Mutating an antibody Fv against a Methanospirillum ATPase F subunit

The target is the F subunit of the vacuolar H+-transporting two-sector ATPase from Methanospirillum, or possibly one domain of it. All structures and outcomes here are computed, and none comes from an assay.

Target sequence: MKVALLASRRMVMGFLLGGVHRGYVCEDAEASRAHLDACLKDSDIGIILVTRTVASMIPDRIHDVKSSSDLIPVISVIPDVPEPGPFCTG

Starting Fv: VH: EVQLVESGGGLVQPGGSLRLSCAASGFNFDDSFIHWVRQAPGKGLEWVAVIIPELGKTAYADSVKGRFTISADTSKNTAYLQMNSLRAEDTAVYYCARSTVEMPMAIDYWGQGTLVTVSS VL: DIQMTQSPSSLSASVGDRVTITCRASQDISNLEAWYQQKPGKAPKLLIYSTDDLASGVPSRFSGSGSGTDFTLTISSLQPEDFATYYCQQKYNGRLTFGQGTKVEIK

Co-folded model of the target and the binder:
Amino acid sequence: MKVALLASRRMVMGFLLGGVHRGYVCEDAEASRAHLDACLKDSDIGIILVTRTVASMIPDRIHDVKSSSDLIPVISVIPDVPEPGPFCTG
Amino acid sequence: EVQLVESGGGLVQPGGSLRLSCAASGFNFDDSFIHWVRQAPGKGLEWVAVIIPELGKTAYADSVKGRFTISADTSKNTAYLQMNSLRAEDTAVYYCARSTVEMPMAIDYWGQGTLVTVSS
Amino acid sequence: DIQMTQSPSSLSASVGDRVTITCRASQDISNLEAWYQQKPGKAPKLLIYSTDDLASGVPSRFSGSGSGTDFTLTISSLQPEDFATYYCQQKYNGRLTFGQGTKVEIK
């Protein structure tokens, strides 16, 4: 089960070195929606990480997907920084 | 047109050091992945290292970790491979190569290579 | 470590033959794959990326397929200019790994 990242070009590049399987550069609403829809069709993707900036471009689409009764894929909205917020690094 | 031009190869004794350069042109150097890939005479391809010049982030093959350092100077559109503690098995043609976020798995442009010979 | 094992290591075939080269990954990383062609004295050239996408300027007789651990490069009708060594490649944890190569000779 793969993780996909929808983010800025800079963040995608850094995360691809860090072992993220799929990175999609989302610089406007049209690209963001197209990439999200492509990820939803990809049966290998179980987790979609979307930055706050990207989510703000397509809020209705994010809401529709998160409101779905489907268990997979899980969409998580994360900060526009290299390290996602749920990890505590010591 | 995309160009990658390697230089700095030559003959060096075991334990010695050498610095390779890769001059890039015809593309956005900062927004690229710049790789070094080597090929020992008569052998296959071996990935060595990568840098994202914009971010300064790097990764290395285990065979060179601790001995080689990849770096970039974005003002000169040039990547470097500093090779220390050289061994006979480091003898190879060293290619500079590019990949992009759109094809992150794949190297779409290669330089012509520079030969490094490590011999007593 | 991920190892990529190509089969066969070398082959000889006639012009017009269908040629198949296989690449097996030591682990199922369910990832995309690339293929390269290298002629003697030259740098490698990208043929296939993302397992089955043809790189720009590559003749349509080349095709890629596969998933999981098993990947294939096919040349549907071998031409004299296809004499070369072919490499598969995957990415794992930001690192690239190449197969050992398959040398194709034309009779």
């Amino acid at each position: 089960m793969k993780v996909a990242l929808l983010a800025s070009r800079r963040m995608v590049m850094g995360f691809l070195l860090g072992g993220v399987h799929r990175g999609y550069v989302c610089e406007d609403a049209e690209a963001s929606r197209a990439h999200l829809d492509a990820c939803l069709k990809d049966s290998d993707i179980g987790i979609i990480l979307v930055t706050r900036t990207v989510a703000s471009m397509i809020p209705d689409r994010i809401h529709d997907v998160k409101s779905s009764s489907d268990l997979i894929p899980v969409i998580s909205v994360i900060p526009d920084v290299p390290e996602p917020g749920p990890f505590c690094t010591g | 047109e995309v160009q990658l031009v390697e230089s700095g190869g030559g003959l060096v004794q075991p334990g010695g050091s050498l610095r390779l350069s890769c001059a890039a042109s015809g593309f956005n150097f900062d927004d690229s992945f710049i790789h070094w890939v080597r090929q020992a005479p008569g052998k296959g391809l071996e990935w060595v290292a990568v840098i994202i010049p914009e971010l300064g982030k790097t990764a290395y093959a285990d065979s060179v970790k601790g001995r080689f350092t990849i770096s970039a100077d974005t003002s000169k559109n040039t990547a470097y491979l500093q090779m220390n503690s050289l061994r006979a098995e480091d003898t190879a043609v060293y290619y500079c190569a590019r990949s992009t976020v759109e094809m992150p798995m794949a190297i779409d442009y290669w330089g012509q290579g520079t030969l490094v010979t490590v011999s007593s | 470590d991920i190892q990529m094992t190509q089969s066969p290591s070398s082959l000889s075939a006639s012009v017009g033959d269908r040629v198949t080269i296989t690449c097996r990954a030591s682990q199922d990383i369910s990832n995309l794959e690339a293929w390269y062609q290298q002629k003697p004295g030259k740098a490698p050239k990208l043929l296939i990326y993302s397992t089955d996408d043809l790189a720009s300027g590559v003749p349509s007789r080349f095709s890629g397929s596969g998933s999981g651990t098993d990947f294939t490069l096919t040349i549907s009708s071998l031409q004299p200019e296809d004499f070369a060594t072919y490499y598969c490649q995957q990415k794992y944890n930001g690192r690239l790994t190449f197969g050992q190569g398959t040398k194709v000779e034309i009779k």

Binder residues are marked HC (heavy chain) or LC (light chain) and numbered sequentially along each chain; unmarked residues are the target's. The starting design sits on a helix running from R9 to L17. HC F33 and HC I52 cover M13 and L17, with HC F33 also reaching L16, and HC L55 lies against R10. In CDR-H3, HC V101 touches M13 and L16, HC P104 rests on L16, and HC E102 forms a salt bridge with R9. LC K91 hydrogen bonds to the L16 backbone. Each variant is built on the template, the best design so far, and compared with it.

With HC I52→L, the binder is predicted to bind far less tightly. The CDR-H2 isoleucine sits against M13 and L17, while the leucine variant has no reliable pose. Both side chains are hydrophobic and equal in size, so the position of the branch may matter. The template stays.

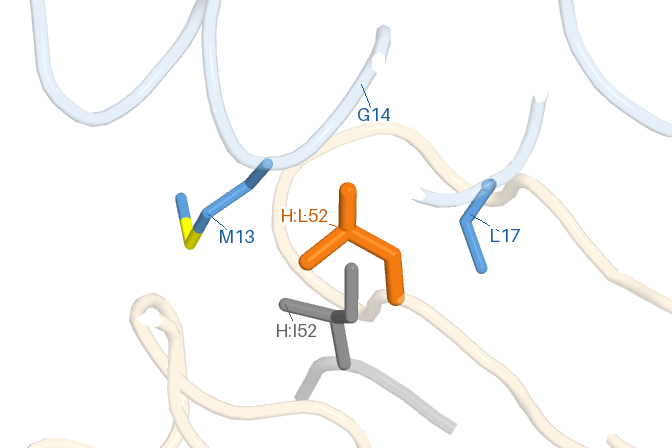
HC I52→L beside target M13, G14 and L17, with the old side chain gray, the new one orange and target residues blue. Throughout, dashed lines are the polar contacts of just the one model drawn; the text counts only contacts that most of the models share.

Predicted binding after HC E54→Q/HC E102→Y is sharply reduced. HC E54 only grazes R10, but HC E102 pairs with R9, and the variant cannot be placed with confidence. Removing negative charge beside these arginines is a plausible cause, though the mutations cannot be judged separately. Neither is kept.

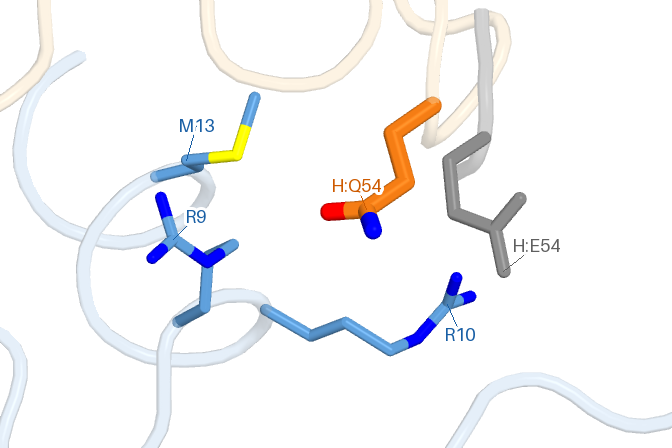
HC E54→Q with target R9, R10 and M13.

LC S30→D/LC N93→S renders the binder more potent in the model. The CDR-L1 serine hardly reaches K2, whereas aspartate lies against K2 and H21 and forms a salt bridge with R22. Position 93 in CDR-L3 only skims the end of the helix, before and after. The charge pair is the likelier explanation, although it is not isolated. This variant becomes the template.

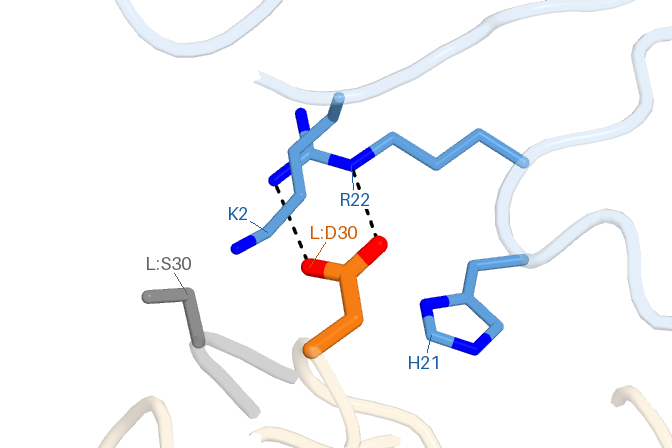
LC S30→D with target K2, H21 and R22.

The LC L32→F/LC G94→S variant and the template are expected to bind about equally. Phenylalanine meets H21 as leucine does. Serine, replacing a glycine that scarcely touches the target, contacts L17 and hydrogen bonds to its backbone. LC Y92 gains a backbone hydrogen bond to H21, while LC D30 loses touch with that residue. These changes bring no net benefit, and the template stands.

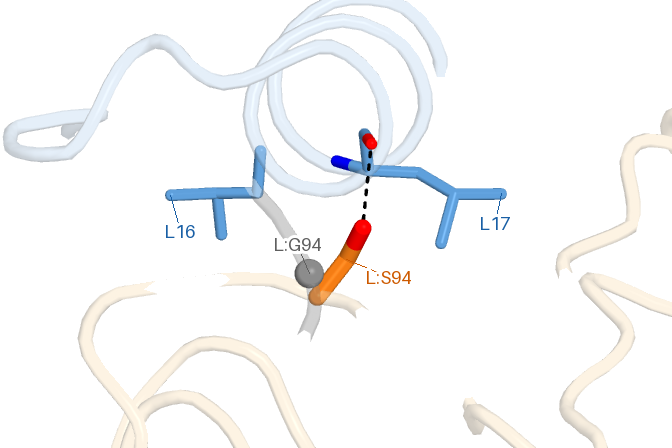
LC G94→S with target L16 and L17.

With HC F33→L/LC Y92→L, modelled binding is weaker. In CDR-H1, phenylalanine spans M13 and L16, but leucine reaches only M13. The LC leucine sits closer against H21 than the tyrosine does, and LC D30 slips off H21. Poorer coverage of the helix may outweigh the LC gain. The pair is dropped.

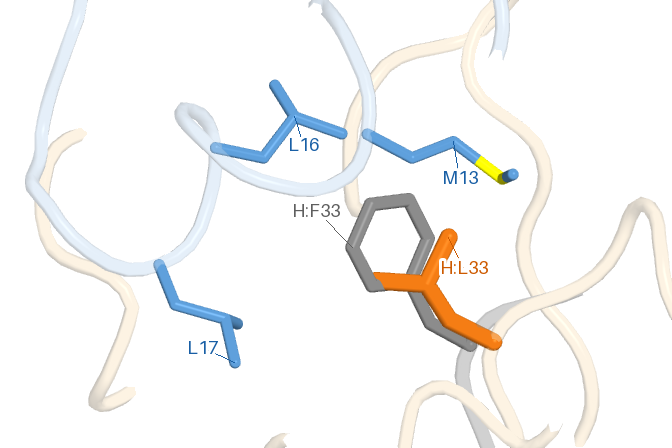
HC F33→L with target M13, L16 and L17.

Computed binding after HC S32→Y is improved. Serine and tyrosine alike only brush M13, and LC D30 loses its H21 contact, so the contacts do not explain the gain. The tyrosine joins the template.

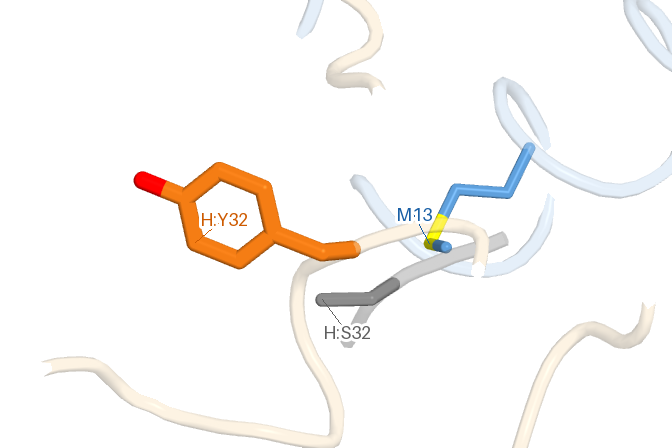
HC S32→Y with target M13.

LC G94→Y is predicted to make the binder less potent. Glycine barely meets L16 and L17, and tyrosine settles against L17. The added contact may not repay the cost of fitting a ring into this loop. Glycine stays.

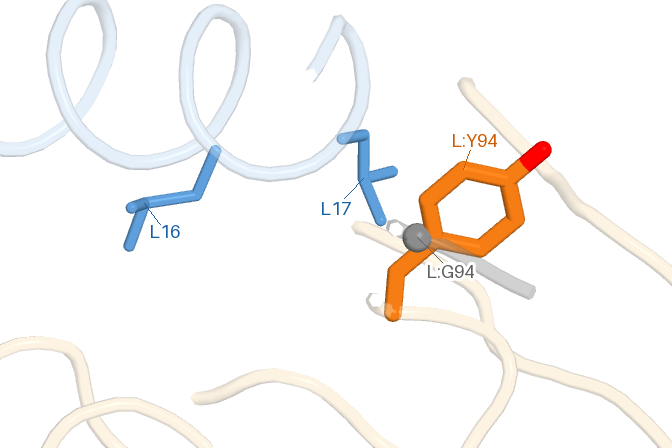
LC G94→Y with target L16 and L17.

Set against the template, HC F33→M/LC Y92→R is expected to bind more weakly. Methionine retains the M13 and L16 contacts, though without a rigid, flat ring. In this template LC Y92 lies against H21 and hydrogen bonds to it, while arginine only grazes G19 and H21. Either change could be responsible, and neither is adopted.

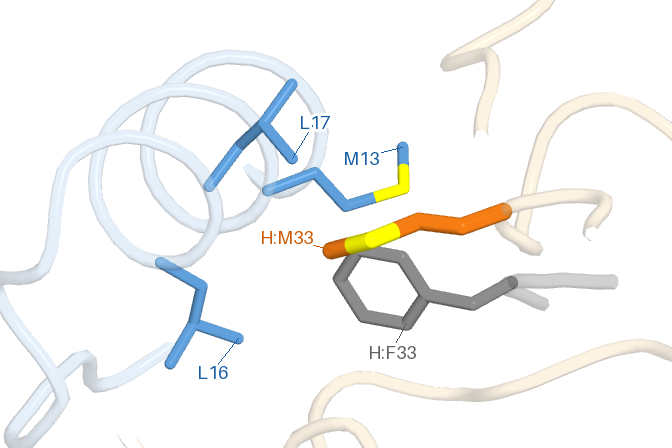
HC F33→M with target M13, L16 and L17.

With HC V101→R/LC L32→W, the model has the binder holding on far less tightly. The valine nestles among V12, M13 and L16, the leucine touches H21, and the variant has no trustworthy pose. A long, charged arginine probably suits that hydrophobic patch poorly, but the bulky tryptophan may contribute. The template is unchanged.

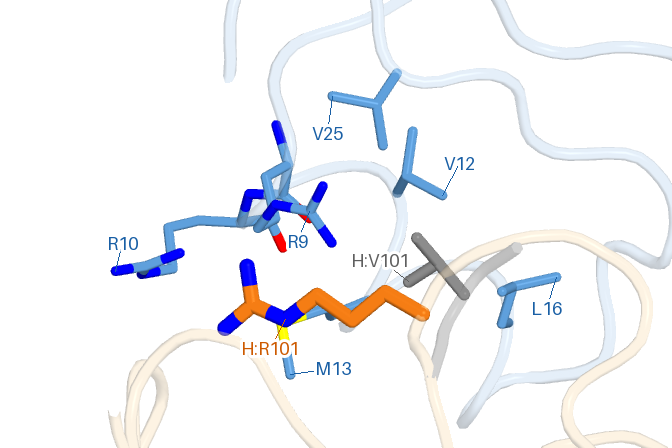
HC V101→R, with the variant laid onto the earlier design's pose, beside target R9, R10, V12, M13, L16 and V25.

Predicted binding after HC F33→M/HC I52→V is reduced. Methionine keeps M13 but loses L16, while valine preserves isoleucine's contacts with M13 and L17. HC V50 now reaches L17, and HC K57 meets G14 and hydrogen bonds to its backbone, yet the pair is not kept. Every variant lacking HC F33 fares worse, suggesting that the ring matters, though each carries another mutation.

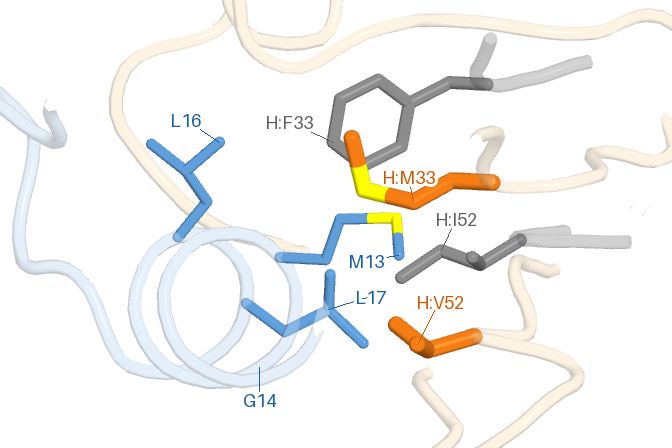
HC I52→V/HC F33→M with target M13, G14, L16 and L17.

HC D30→S/LC Y92→K leaves modelled potency about the same. HC position 30 is peripheral with either residue. Lysine gives up the tyrosine's packing and hydrogen bonds with H21, LC L32 also leaves H21, and LC K91 regains its bond to the L16 backbone. The H21 contacts thus look dispensable, which points toward HC F33 in the earlier paired losses. The template remains.

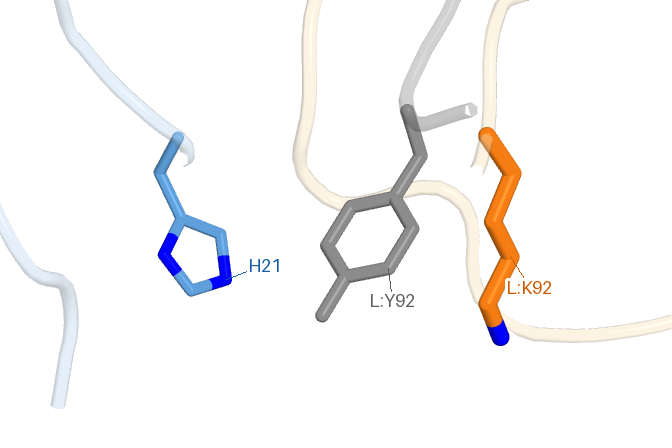
LC Y92→K with target H21.

Next to the template, LC G94→W is computed to bind more weakly. Like tyrosine, tryptophan rests on L17, which glycine hardly touches. With serine tolerated in a paired variant and both aromatics unfavorable alone, the loop seems to prefer a small residue. Glycine is retained.

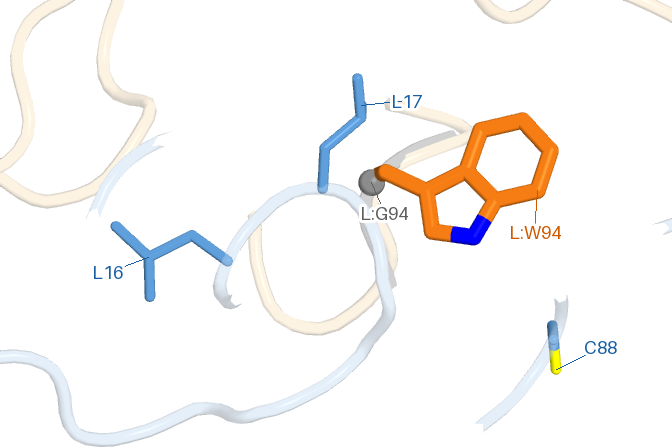
LC G94→W with target L16, L17 and C88.

With HC M105→V/LC D30→N, the binder is expected to bind much less tightly. Neither residue at HC position 105 makes steady target contact here. Asparagine still touches K2, adds a hydrogen bond to it and removes a like charge near D44, but forfeits the R22 salt bridge. A new bridge from HC D31 to R9 does not rescue the variant. Losing the R22 pairing is a likely cause, though valine could also disturb CDR-H3. Both mutations are discarded.

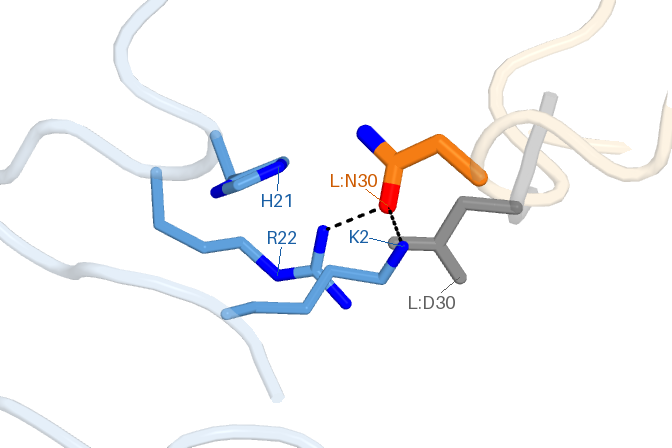
LC D30→N with target K2, H21 and R22.

Modelled binding after HC P104→R/LC E33→L is improved. Arginine exchanges proline's L16 contact for a hydrogen bond to the backbone of G23, in a target strand, and LC K91 again bonds to the L16 backbone. LC position 33 has no steady target contact either way, so any effect there is probably indirect. Neither mutation can take sole credit, and both enter the template.

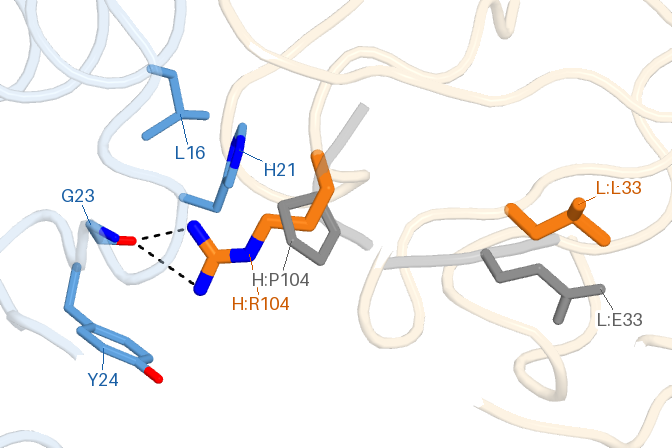
HC P104→R/LC E33→L with target L16, H21, G23 and Y24.

HC D31→Q/HC V101→M renders the binder far less potent by prediction. The aspartate lies against R9 and forms a salt bridge with R10, whereas glutamine only skims R9 and M13. Methionine keeps valine's contacts with V12, M13 and V25 but trades L16 for R9. Lost charge pairing and a poorer fit for a longer side chain may both contribute. The template stays.

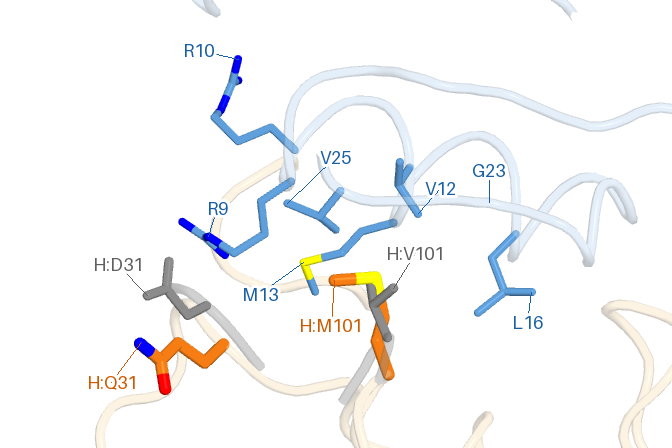
HC V101→M/HC D31→Q with target R9, R10, V12, M13, L16 and V25.

The HC D30→V/HC E54→D variant is predicted to bind about as well as the template. HC position 30 again makes only glancing contact. HC E54 by now lies against R10 and forms a salt bridge with it, and aspartate does the same, suggesting that charge matters more than length. The pair is not carried forward.

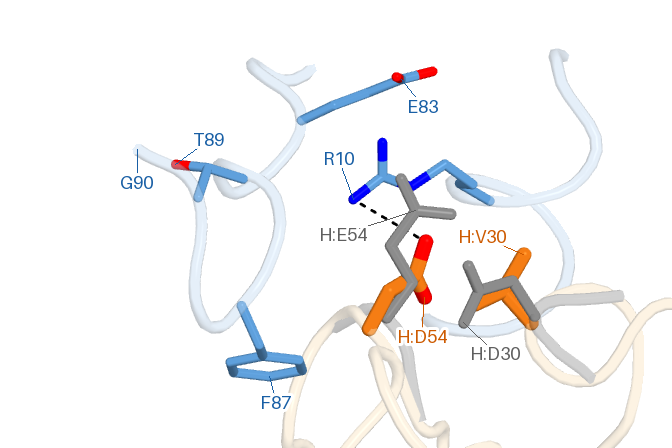
HC E54→D/HC D30→V with target R10, E83, F87, T89 and G90.

With HC P53→K/HC R104→Y, computed binding is far weaker. Tyrosine preserves the G23 backbone bond and adds contact with L16, while neither proline nor lysine in CDR-H2 steadily touches the target. HC L55, LC D30 and LC K91 gain contacts with M13, K2 and L16 respectively, but HC D31 loses its R10 salt bridge. Lysine may reshape its loop or bring unwelcome positive charge toward R10, though the tyrosine cannot be cleared. The template stands.

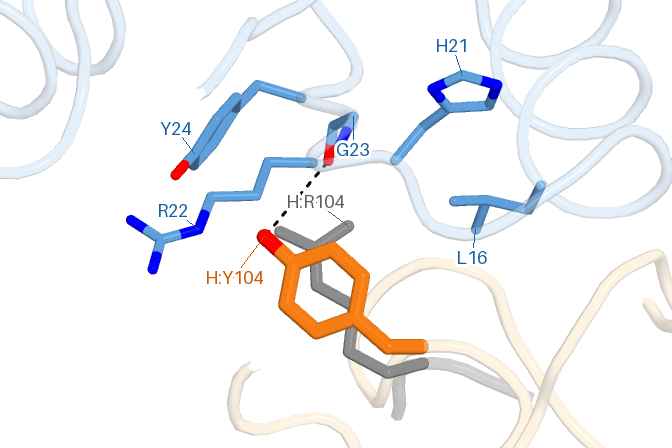
HC R104→Y with target L16, H21, R22, G23 and Y24.

The best design overall carries HC S32→Y/HC P104→R/LC S30→D/LC E33→L/LC N93→S. It is predicted to bind far better than the start, with moderate confidence in the modelled interface.

Final Fv: VH: EVQLVESGGGLVQPGGSLRLSCAASGFNFDDYFIHWVRQAPGKGLEWVAVIIPELGKTAYADSVKGRFTISADTSKNTAYLQMNSLRAEDTAVYYCARSTVEMRMAIDYWGQGTLVTVSS VL: DIQMTQSPSSLSASVGDRVTITCRASQDIDNLLAWYQQKPGKAPKLLIYSTDDLASGVPSRFSGSGSGTDFTLTISSLQPEDFATYYCQQKYSGRLTFGQGTKVEIK

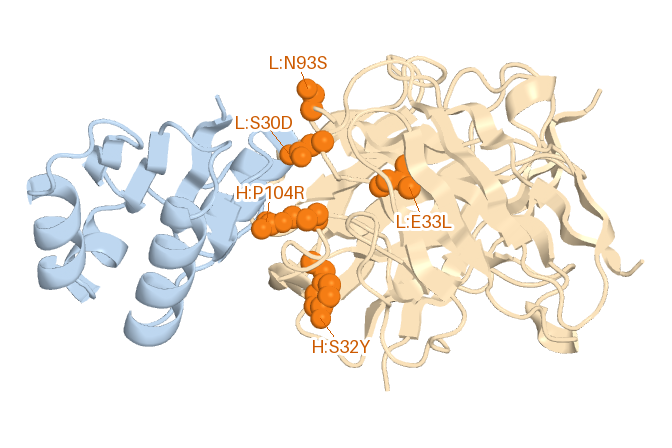
The final complex, with the target pale blue, the binder pale orange and side chains that differ from the start as orange spheres.

For this target, the predictions favor a closely fitted hydrophobic center flanked by acidic residues. The patch formed by V12, M13, L16, L17 and V25 is best served by an aromatic HC F33 and the beta-branched HC I52 and HC V101, with HC M105 also resting on L16 in the final model. The surrounding arginines call for carboxylates: HC E102 at R9, HC D31 and either acid at HC position 54 at R10, and LC D30 at R22. Hydrogen bonds from HC R104 to the G23 backbone and from LC K91 to the L16 backbone complete the site. HC Y32 is favored for reasons the contacts do not reveal, while HC position 30 and the residues facing H21 appear more forgiving.

The models argue against neutralizing the salt-bridging acids, lengthening HC V101, replacing HC I52 with leucine or putting a large aromatic at LC position 94. Much of this rests on paired mutations, so the individual assignments remain inferences. Added contact alone is a poor guide, since several variants gain it and are still predicted to bind more weakly.